The binder covers a two-part surface on its target, pregnancy-specific beta-1-glycoprotein 11-like from Unidentata. One part is a leucine-rich helix at the start of the chain. The other is a sheet bearing aromatic and methionine side chains, bordered by loops with charged residues. The binder, a 63-residue miniprotein, meets this surface with one strand and three helices.

Target sequence, possibly a single domain of the protein: MRWIGLLLAVLALASSFQTSETIRIVQLPPNPRVGQTVILNLEDVQFPTMCFWFRGNNQSKDRQILRVEFDAVTLRGPAYTGREDVRRGCSLMIRNVQASDSGPYTVSLMELRGDAFESAVGRLQVSN

Starting binder: MKFEFSKEHREATLEVLKEGNGIITPEERKELKKEIAKLFGDEDSPTVLKTLAYVERLAKELQ

Predicted starting complex, target first:
């Protein structure tokens, strides 16, 4: 019936995008030390419904930490260490933080409303 | 970074979905996932899963 029409429309949709305002990732506390719990807090996000967290500057499957759907973890990826969890609003929590946790983190998400996908890169800096 | 969809592509997708009364069959969903993955990565990548979720949301609005 309309399979080709549906496929072409969906592929065009998936390929379309324009950039606009950026969400932010903020580490809390601002100067975390080894052993503390750190939150990579998402700001300017409303009701994320699907979120993906990665170690590094991109969305590499090999560095995925967690996938979250409607506040439930649905996948723990290869970069999951057992110390990560998500908070309401898809902020990433890392317990007993280590110096090796320092570096960039990438989030990719979709909100409940709106016609946009969002991503951001933040940085965690842990001191001894 | 925020990646917004064009209104034209959104409306074109809605028009095609209306022809099926907002119903995406399990077979269509499976094949859509495969075809999107050919362009954007594997079937579990953020782009594929988010696109499917968005299309399913549009379809639900028509039911």
């Amino acid at each position: 019936m309309r399979w080709i029409g549906l496929l072409l429309a969906v592929l065009a949709l998936a390929s379309s995008f324009q950039t606009s305002e950026t969400i932010r990732i903020v580490q809390l506390p601002p100067n975390p030390r080894v052993g503390q719990t750190v939150i990579l807090n998402l700001e300017d996000v409303q009701f994320p419904t699907m979120c993906f967290w990665f170690r590094g500057n991109n969305q590499s499957k090999d560095r995925q930490i967690l996938r979250v759907e409607f506040d439930a973890v649905t996948l723990r990826g290869p970069a999951y260490t057992g110390r990560e969890d998500v908070r309401r609003g898809c902020s990433l929590m890392i317990r007993n933080v280590q110096a090796s946790d320092s570096g960039p983190y990438t989030v990719s998400l979709m909100e409940l409303r709106g016609d946009a996908f969002e991503s951001a890169v933040g940085r965690l800096q842990v001191s001894n | 970074m925020k990646f917004e969809f064009s209104k034209e592509h959104r409306e074109a997708t809605l028009e095609v979905l209306k022809e099926g009364n907002g119903i995406i069959t399990p077979e269509e969903r499976k094949e859509l996932k495969k075809e999107i993955a050919k362009l954007f990565g594997d079937e579990d990548s953020p782009t594929v899963l988010k696109t499917l979720a968005y299309v399913e949301r549009l379809a639900k609005e028509l039911q």

All structures and binding effects described here are computed, and none is measured. Each mutant is made from and compared with the reference, the best design so far, which at first is the starting binder.

## Mutant 1

Binder V16, in helix 1, rests against target G5 and L6, while F40, in helix 2, meets target A14 and S15. What does V16Y/F40L do?

Prediction: Computed affinity decreases, and the mutant cannot be placed reliably on the target. Neither swap can be singled out from this result, and both are dropped.

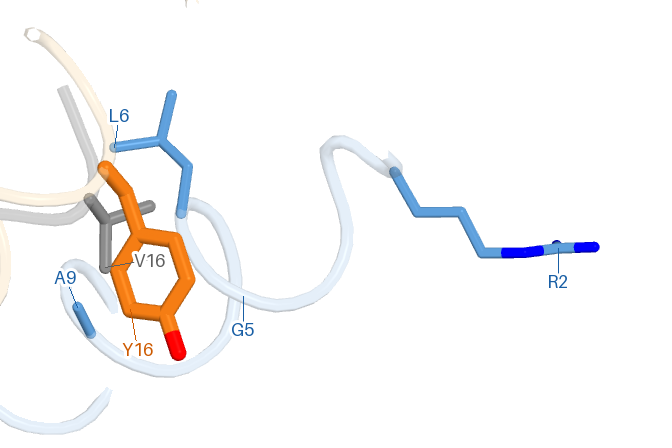
V16Y near target G5, L6 and A9, with the old side chain in gray, the new one in orange and target residues in blue. Here and below, any dashes link polar atoms that lie close in one sampled model; the text goes by what most predictions agree on, which may be fewer bonds.

## Mutant 2

Binder loop residue D44 only grazes target F52 and R67, whereas L49, in helix 3, packs against both. How does D44K/L49M fare?

Prediction: The pair decreases predicted affinity. No dependable pose emerges, so contacts cannot show whether the charge reversal or the more flexible methionine is responsible. The reference stays.

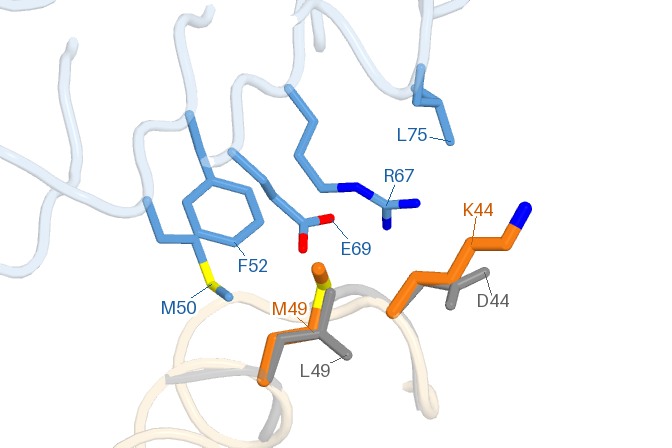
D44K/L49M laid onto the earlier design's pose, near target M50, F52 and R67.

## Mutant 3

What happens with F40L alone, which removes the binder's aromatic ring from beside target A14 and S15?

Prediction: Modelled affinity decreases, again without a trustworthy pose. Leucine is hydrophobic too, so the size or flat shape of phenylalanine probably matters here. The starting binder remains the reference.

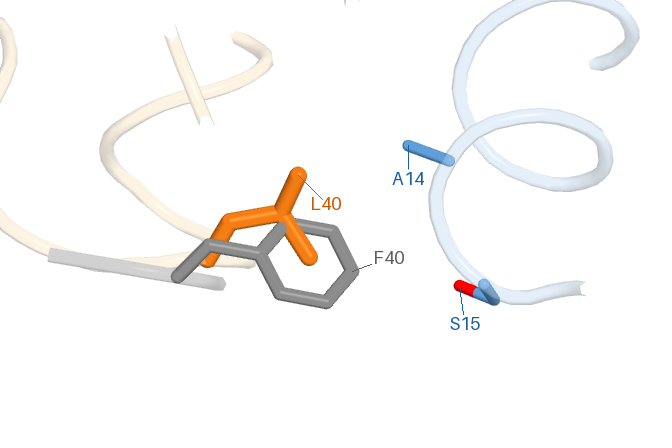
F40L laid onto the earlier design's pose, beside target A14 and S15.

## Mutant 4

Binder V16 touches target G5 and L6, and loop residue D42 forms a salt bridge with target K61. V16I/D42E adds one carbon to each side chain. What follows?

Prediction: Predicted affinity increases, and this mutant becomes the reference. I16 lies against target W3, L6 and L7, while E42 hardly reaches K61. Elsewhere, binder F3 gains target A14 and S15, F5 gains L11, and the strand's tip lets go of target T19 and S20. The benefit may come from this broader resettling against the target helix, but it cannot be assigned to either swap.

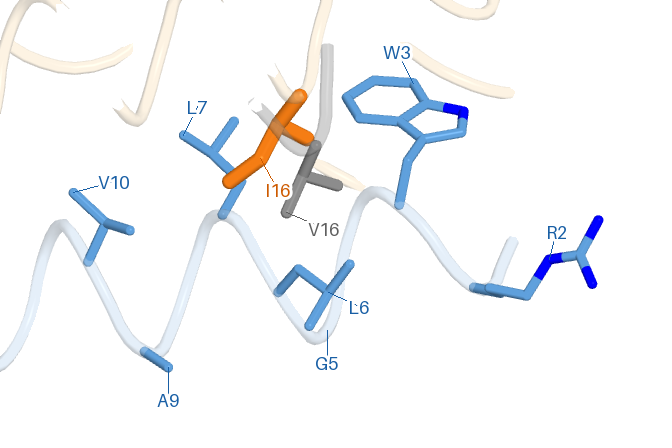
V16I with target helix residues including W3, L6 and L7.

## Mutant 5

Binder K50, in helix 3, lies among target F52, L109, M110 and F117, and hydrogen-bonds to S108 and the backbone of L109. What is the effect of K50M?

Prediction: The swap increases predicted affinity and is carried into the new reference. Methionine gives up the hydrogen bonds, keeps the hydrophobic neighbours and adds the target's own M50. Burying a charge in such a nonpolar patch is costly, so a neutral chain of similar length probably suits it better.

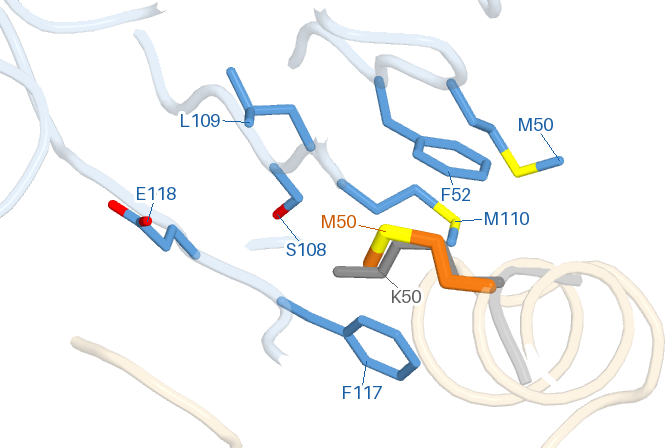
K50M among target M50, F52, L109, M110 and F117.

## Mutant 6

In helix 1, binder H9 touches target V10 and A14. In helix 3, Y54 hydrogen-bonds to target D115 and leans on F117. How does H9T/Y54R compare?

Prediction: There is a large decrease in predicted affinity, and the reference holds. T9 keeps only A14. R54 meets target M110 and D115, bonding to the latter's backbone, but leaves F117, as do binder F5 and T51. Poorer packing around F117 is a plausible cause, though the two swaps are not separated.

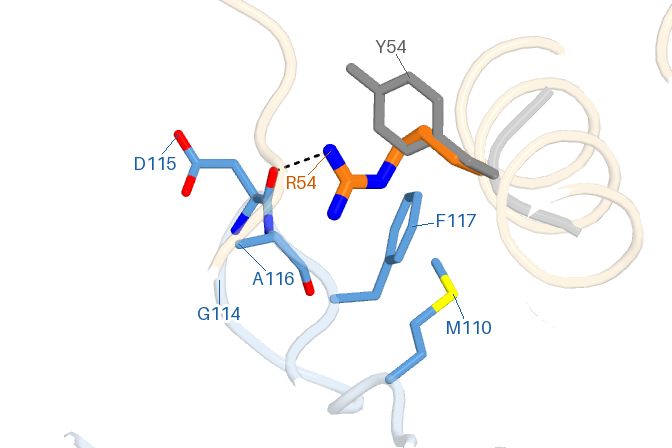
Y54R beside target M110, D115 and F117.

## Mutant 7

Binder F40 touches target S15, binder M50 sits in the hydrophobic patch around target F52, and R57, in helix 3, hydrogen-bonds to the backbone of target E111, L112 and G114. What comes of F40Y/M50F/R57M?

Prediction: Together they decrease predicted affinity, so none is kept. Y40 bonds to the backbone of target L11, and F50 retains the patch and adds S108. M57 rests on target R113 and G114 without arginine's hydrogen bonds, a loss that may outweigh the new contacts.

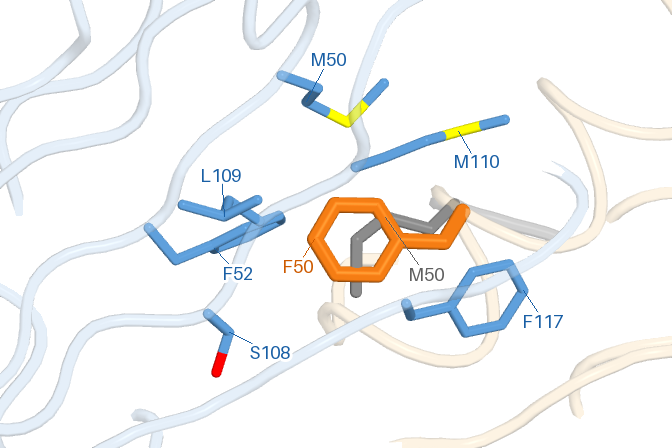
Binder swap M50F among target M50, F52, S108, M110 and F117.

## Mutant 8

Binder L49 sits against target F52 and R67. What does the larger ring system of L49W bring?

Prediction: Affinity is predicted to decrease, and leucine stays. Tryptophan touches the same two residues, while binder E4 loses a backbone bond to target S16, F5 loses target L11, and L39 shifts from target L8 to L11. The added bulk may nudge the binder out of position elsewhere.

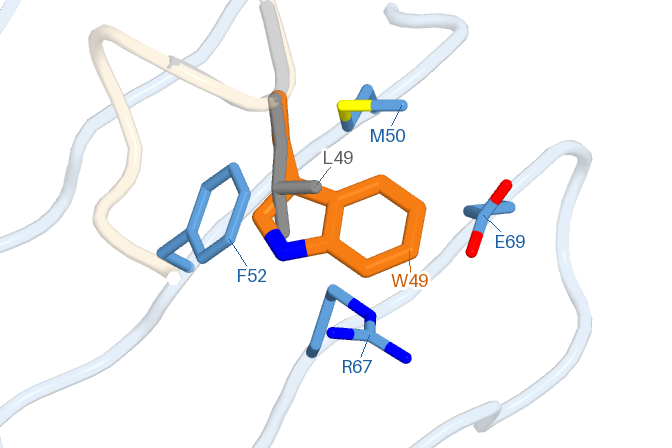
L49W near target M50, F52, R67 and E69.

## Mutant 9

Binder I16 now contacts target W3, L6, L7 and V10. Does it matter if I16V restores the original valine?

Prediction: Predicted affinity is about the same, and the reference keeps I16. Valine still reaches W3, L6 and L7, though not V10. The extra carbon seems to matter little in this setting, a caution against crediting isoleucine alone for the result of mutant 4.

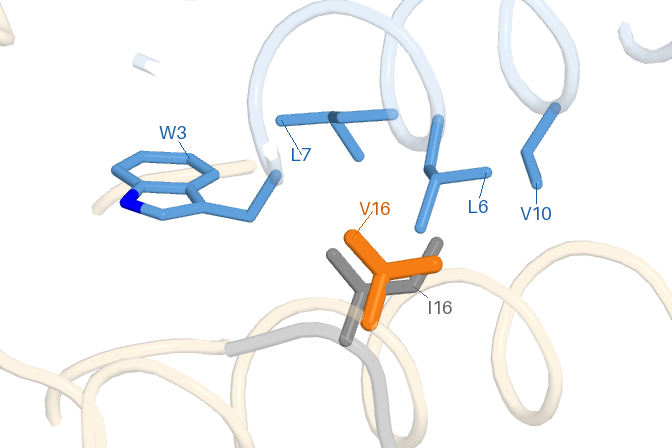
I16V against target W3, L6, L7 and V10.

## Mutant 10

On the binder's strand, K2 and E4 make backbone hydrogen bonds with target Q18 and S16, respectively, and both touch A116. Binder H9 meets target V10 and A14. Where does K2H/E4H/H9L lead?

Prediction: Modelled affinity hardly moves, leaving the reference in place. H2 rests on Q18, H4 makes only glancing contacts, and both backbone bonds disappear. L9 adds target L13. Gains and losses may cancel, or these contacts may contribute little.

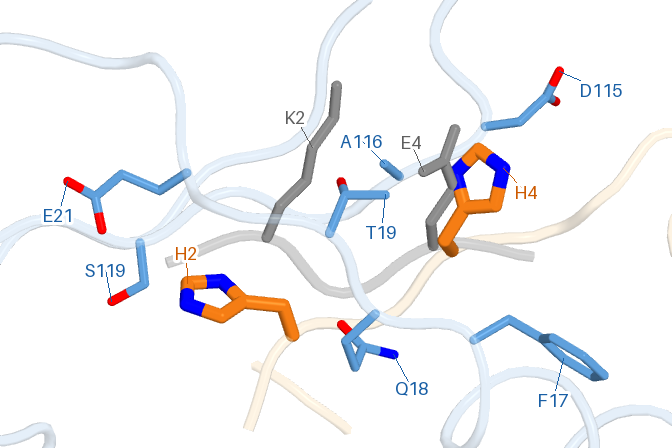
K2H/E4H near target Q18, D115 and A116.

## Mutant 11

Binder R57 donates hydrogen bonds to the target's backbone at E111, L112 and G114. What does R57M do by itself?

Prediction: Predicted affinity decreases sharply, so arginine is retained. Methionine merely brushes target L112, G114 and D115. Arginine's guanidinium group can engage several backbone carbonyls at once, which methionine cannot, and this probably explains the drop. Mutant 7 carries the same swap with a milder loss, suggesting that its other swaps partly compensate.

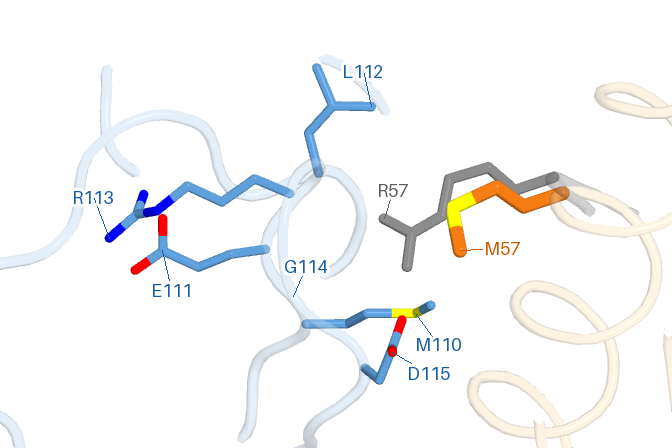
R57M beside target E111, L112, R113, G114 and D115.

## Mutant 12

Binder T13, in helix 1, touches target L7. E28, in helix 2, contacts target M1 and hydrogen-bonds to W3. T47, in helix 3, just skims target F117. How does T13I/E28W/T47I turn out?

Prediction: An increase in predicted affinity makes this the new reference. I13 spans target L7 and V10, W28 lies against W3 and I4, and I47 settles onto F117. Binder D44 also gains a salt bridge with target K61. Matching nonpolar side chains to nonpolar surface likely helps, although each swap's share is unknown.

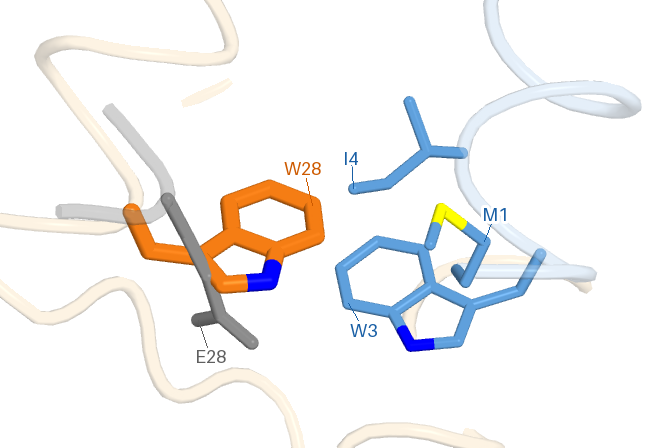
E28W with target M1, W3 and I4.

## Mutant 13

Binder D44, in the loop before helix 3, now pairs with target K61. What is the result of D44P?

Prediction: Computed affinity decreases greatly, no reliable pose is found, and the swap is discarded. Proline cannot form the salt bridge, and it restricts the backbone. Mutant 2 also replaces D44 and fares poorly before that bridge exists, so aspartate may help shape the loop as well.

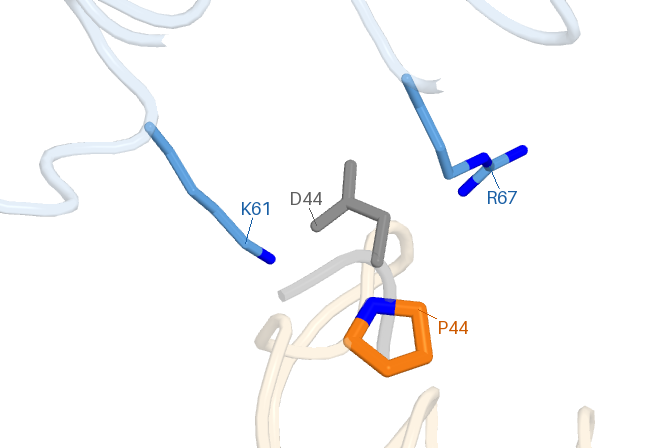
D44P near target K61 and R67.

## Mutant 14

Binder K2 and E4 both lie against target A116, and H9 against target V10 and A14. What does K2R/E4K/H9V change?

Prediction: The three swaps decrease predicted affinity and are not kept. R2 gains a salt bridge with target E118 and a backbone bond with Q18, while K4 stays on A116. However, V9 and binder I13 both lose target V10. Looser helix packing may cost more than the new polar contacts return, but no swap is isolated.

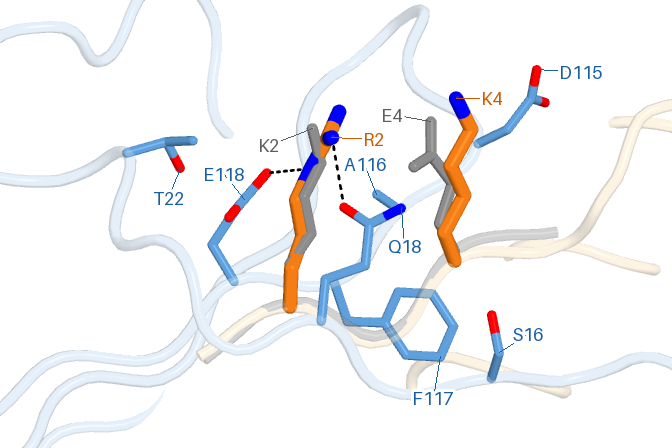
K2R/E4K near target Q18, A116 and E118.

## Mutant 15

Binder T51, in helix 3, touches both L11 on the target's helix and F117 on its sheet. What happens when T51R puts a charge there?

Prediction: Little changes in predicted affinity, and the reference stands. R51 keeps F117 but not L11, and binder D44 loses its salt bridge. New contacts, such as binder K2 with target E118 and E35 with target I4, may offset this.

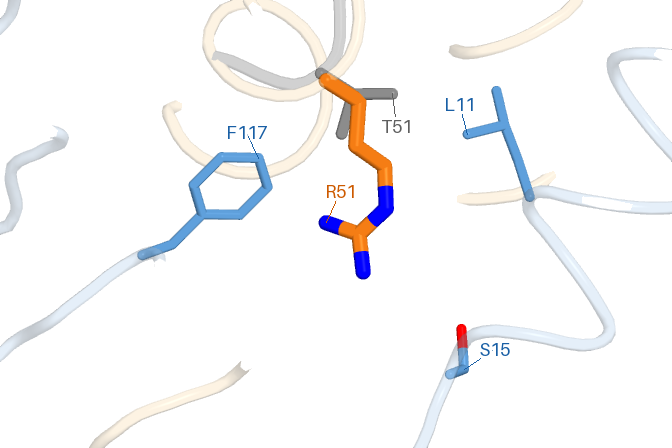
T51R among target L11, S15 and F117.

## Mutant 16

What if T51M instead replaces that threonine, between target L11 and F117, with a nonpolar side chain?

Prediction: Modelled affinity stays roughly level, so T51 remains. Methionine touches both of the same residues. With arginine also tolerated, this position seems to accept varied side chains without rewarding extra length.

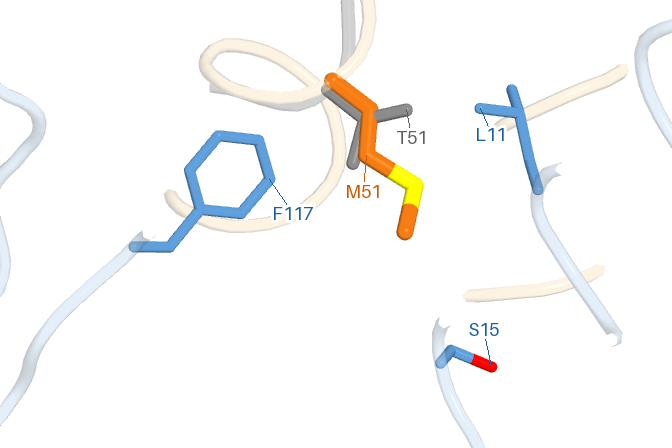
T51M among target L11, S15 and F117.

## Mutant 17

Binder A12, in helix 1, contacts target V10. How does A12L perform?

Prediction: The swap leaves predicted affinity essentially unchanged and is not adopted. Leucine still meets only V10, so its extra atoms apparently find little more surface to cover.

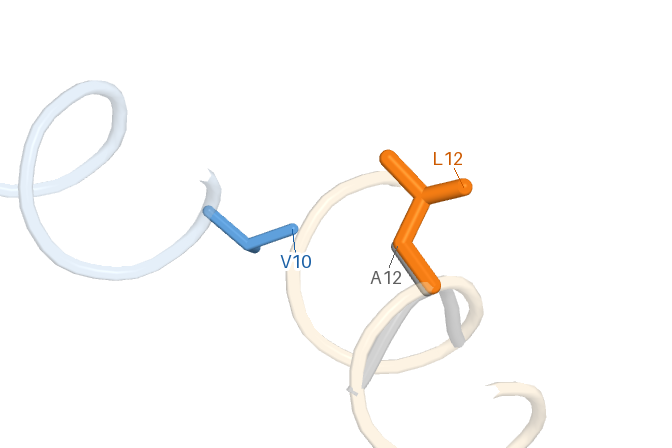
A12L beside target V10.

## Mutant 18

Binder M1 opens the strand with a backbone hydrogen bond to target S119. What follows when M1G removes its side chain?

Prediction: Expected affinity holds steady, as does the reference. Glycine makes the same bond, which suggests that this contact needs only the backbone.

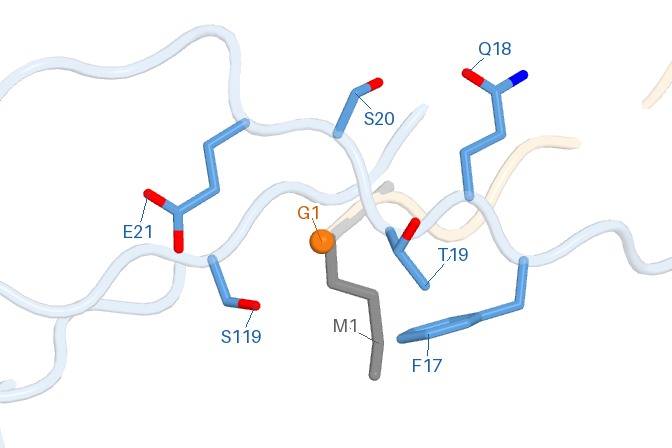
M1G near target Q18, T19, S20 and S119.

## What the target favors

The best design is mutant 12, which carries T13I/V16I/E28W/D42E/T47I/K50M relative to the start. Its predicted affinity is far higher than the starting binder's, and its interface is modelled with confidence.

Final binder: MKFEFSKEHREAILEILKEGNGIITPEWRKELKKEIAKLFGEEDSPIVLMTLAYVERLAKELQ

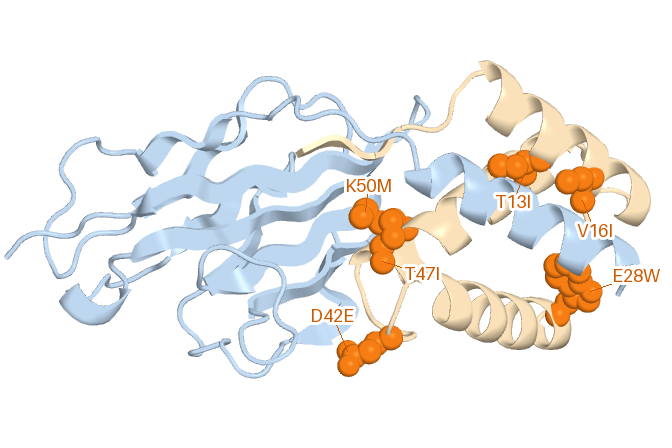
The whole final complex, with the target in pale blue, the binder in pale orange and side chains that differ from the start as orange spheres.

The predictions favor nonpolar cover for both parts of the site. On the sheet, the clearest case is methionine over lysine at binder position 50, facing target F52, M110 and F117, with I47 and L49 nearby. Along the target helix, the favored design places I13, I16 and W28, all introduced in combinations, and keeps aromatic F40 by target S15. Valine serves about as well at position 16.

Around that packing, the predictions favor specific polar partners, most clearly arginine at binder position 57 for the target's backbone at E111, L112 and G114. They also support keeping Y54 by target D115, D44 in the binder's loop, and the strand's backbone pairing with target D115, F117 and S119.

Binder positions 1, 12 and 51 tolerate the swaps tried, with no predicted gain. The changes to avoid are R57M and D44P above all, along with H9T/Y54R, followed by shrinking F40 to leucine or enlarging L49 to tryptophan. Hydrophobic side chains are favored where they fit against nonpolar surface, provided the hydrogen bonds to the target's loop stay intact.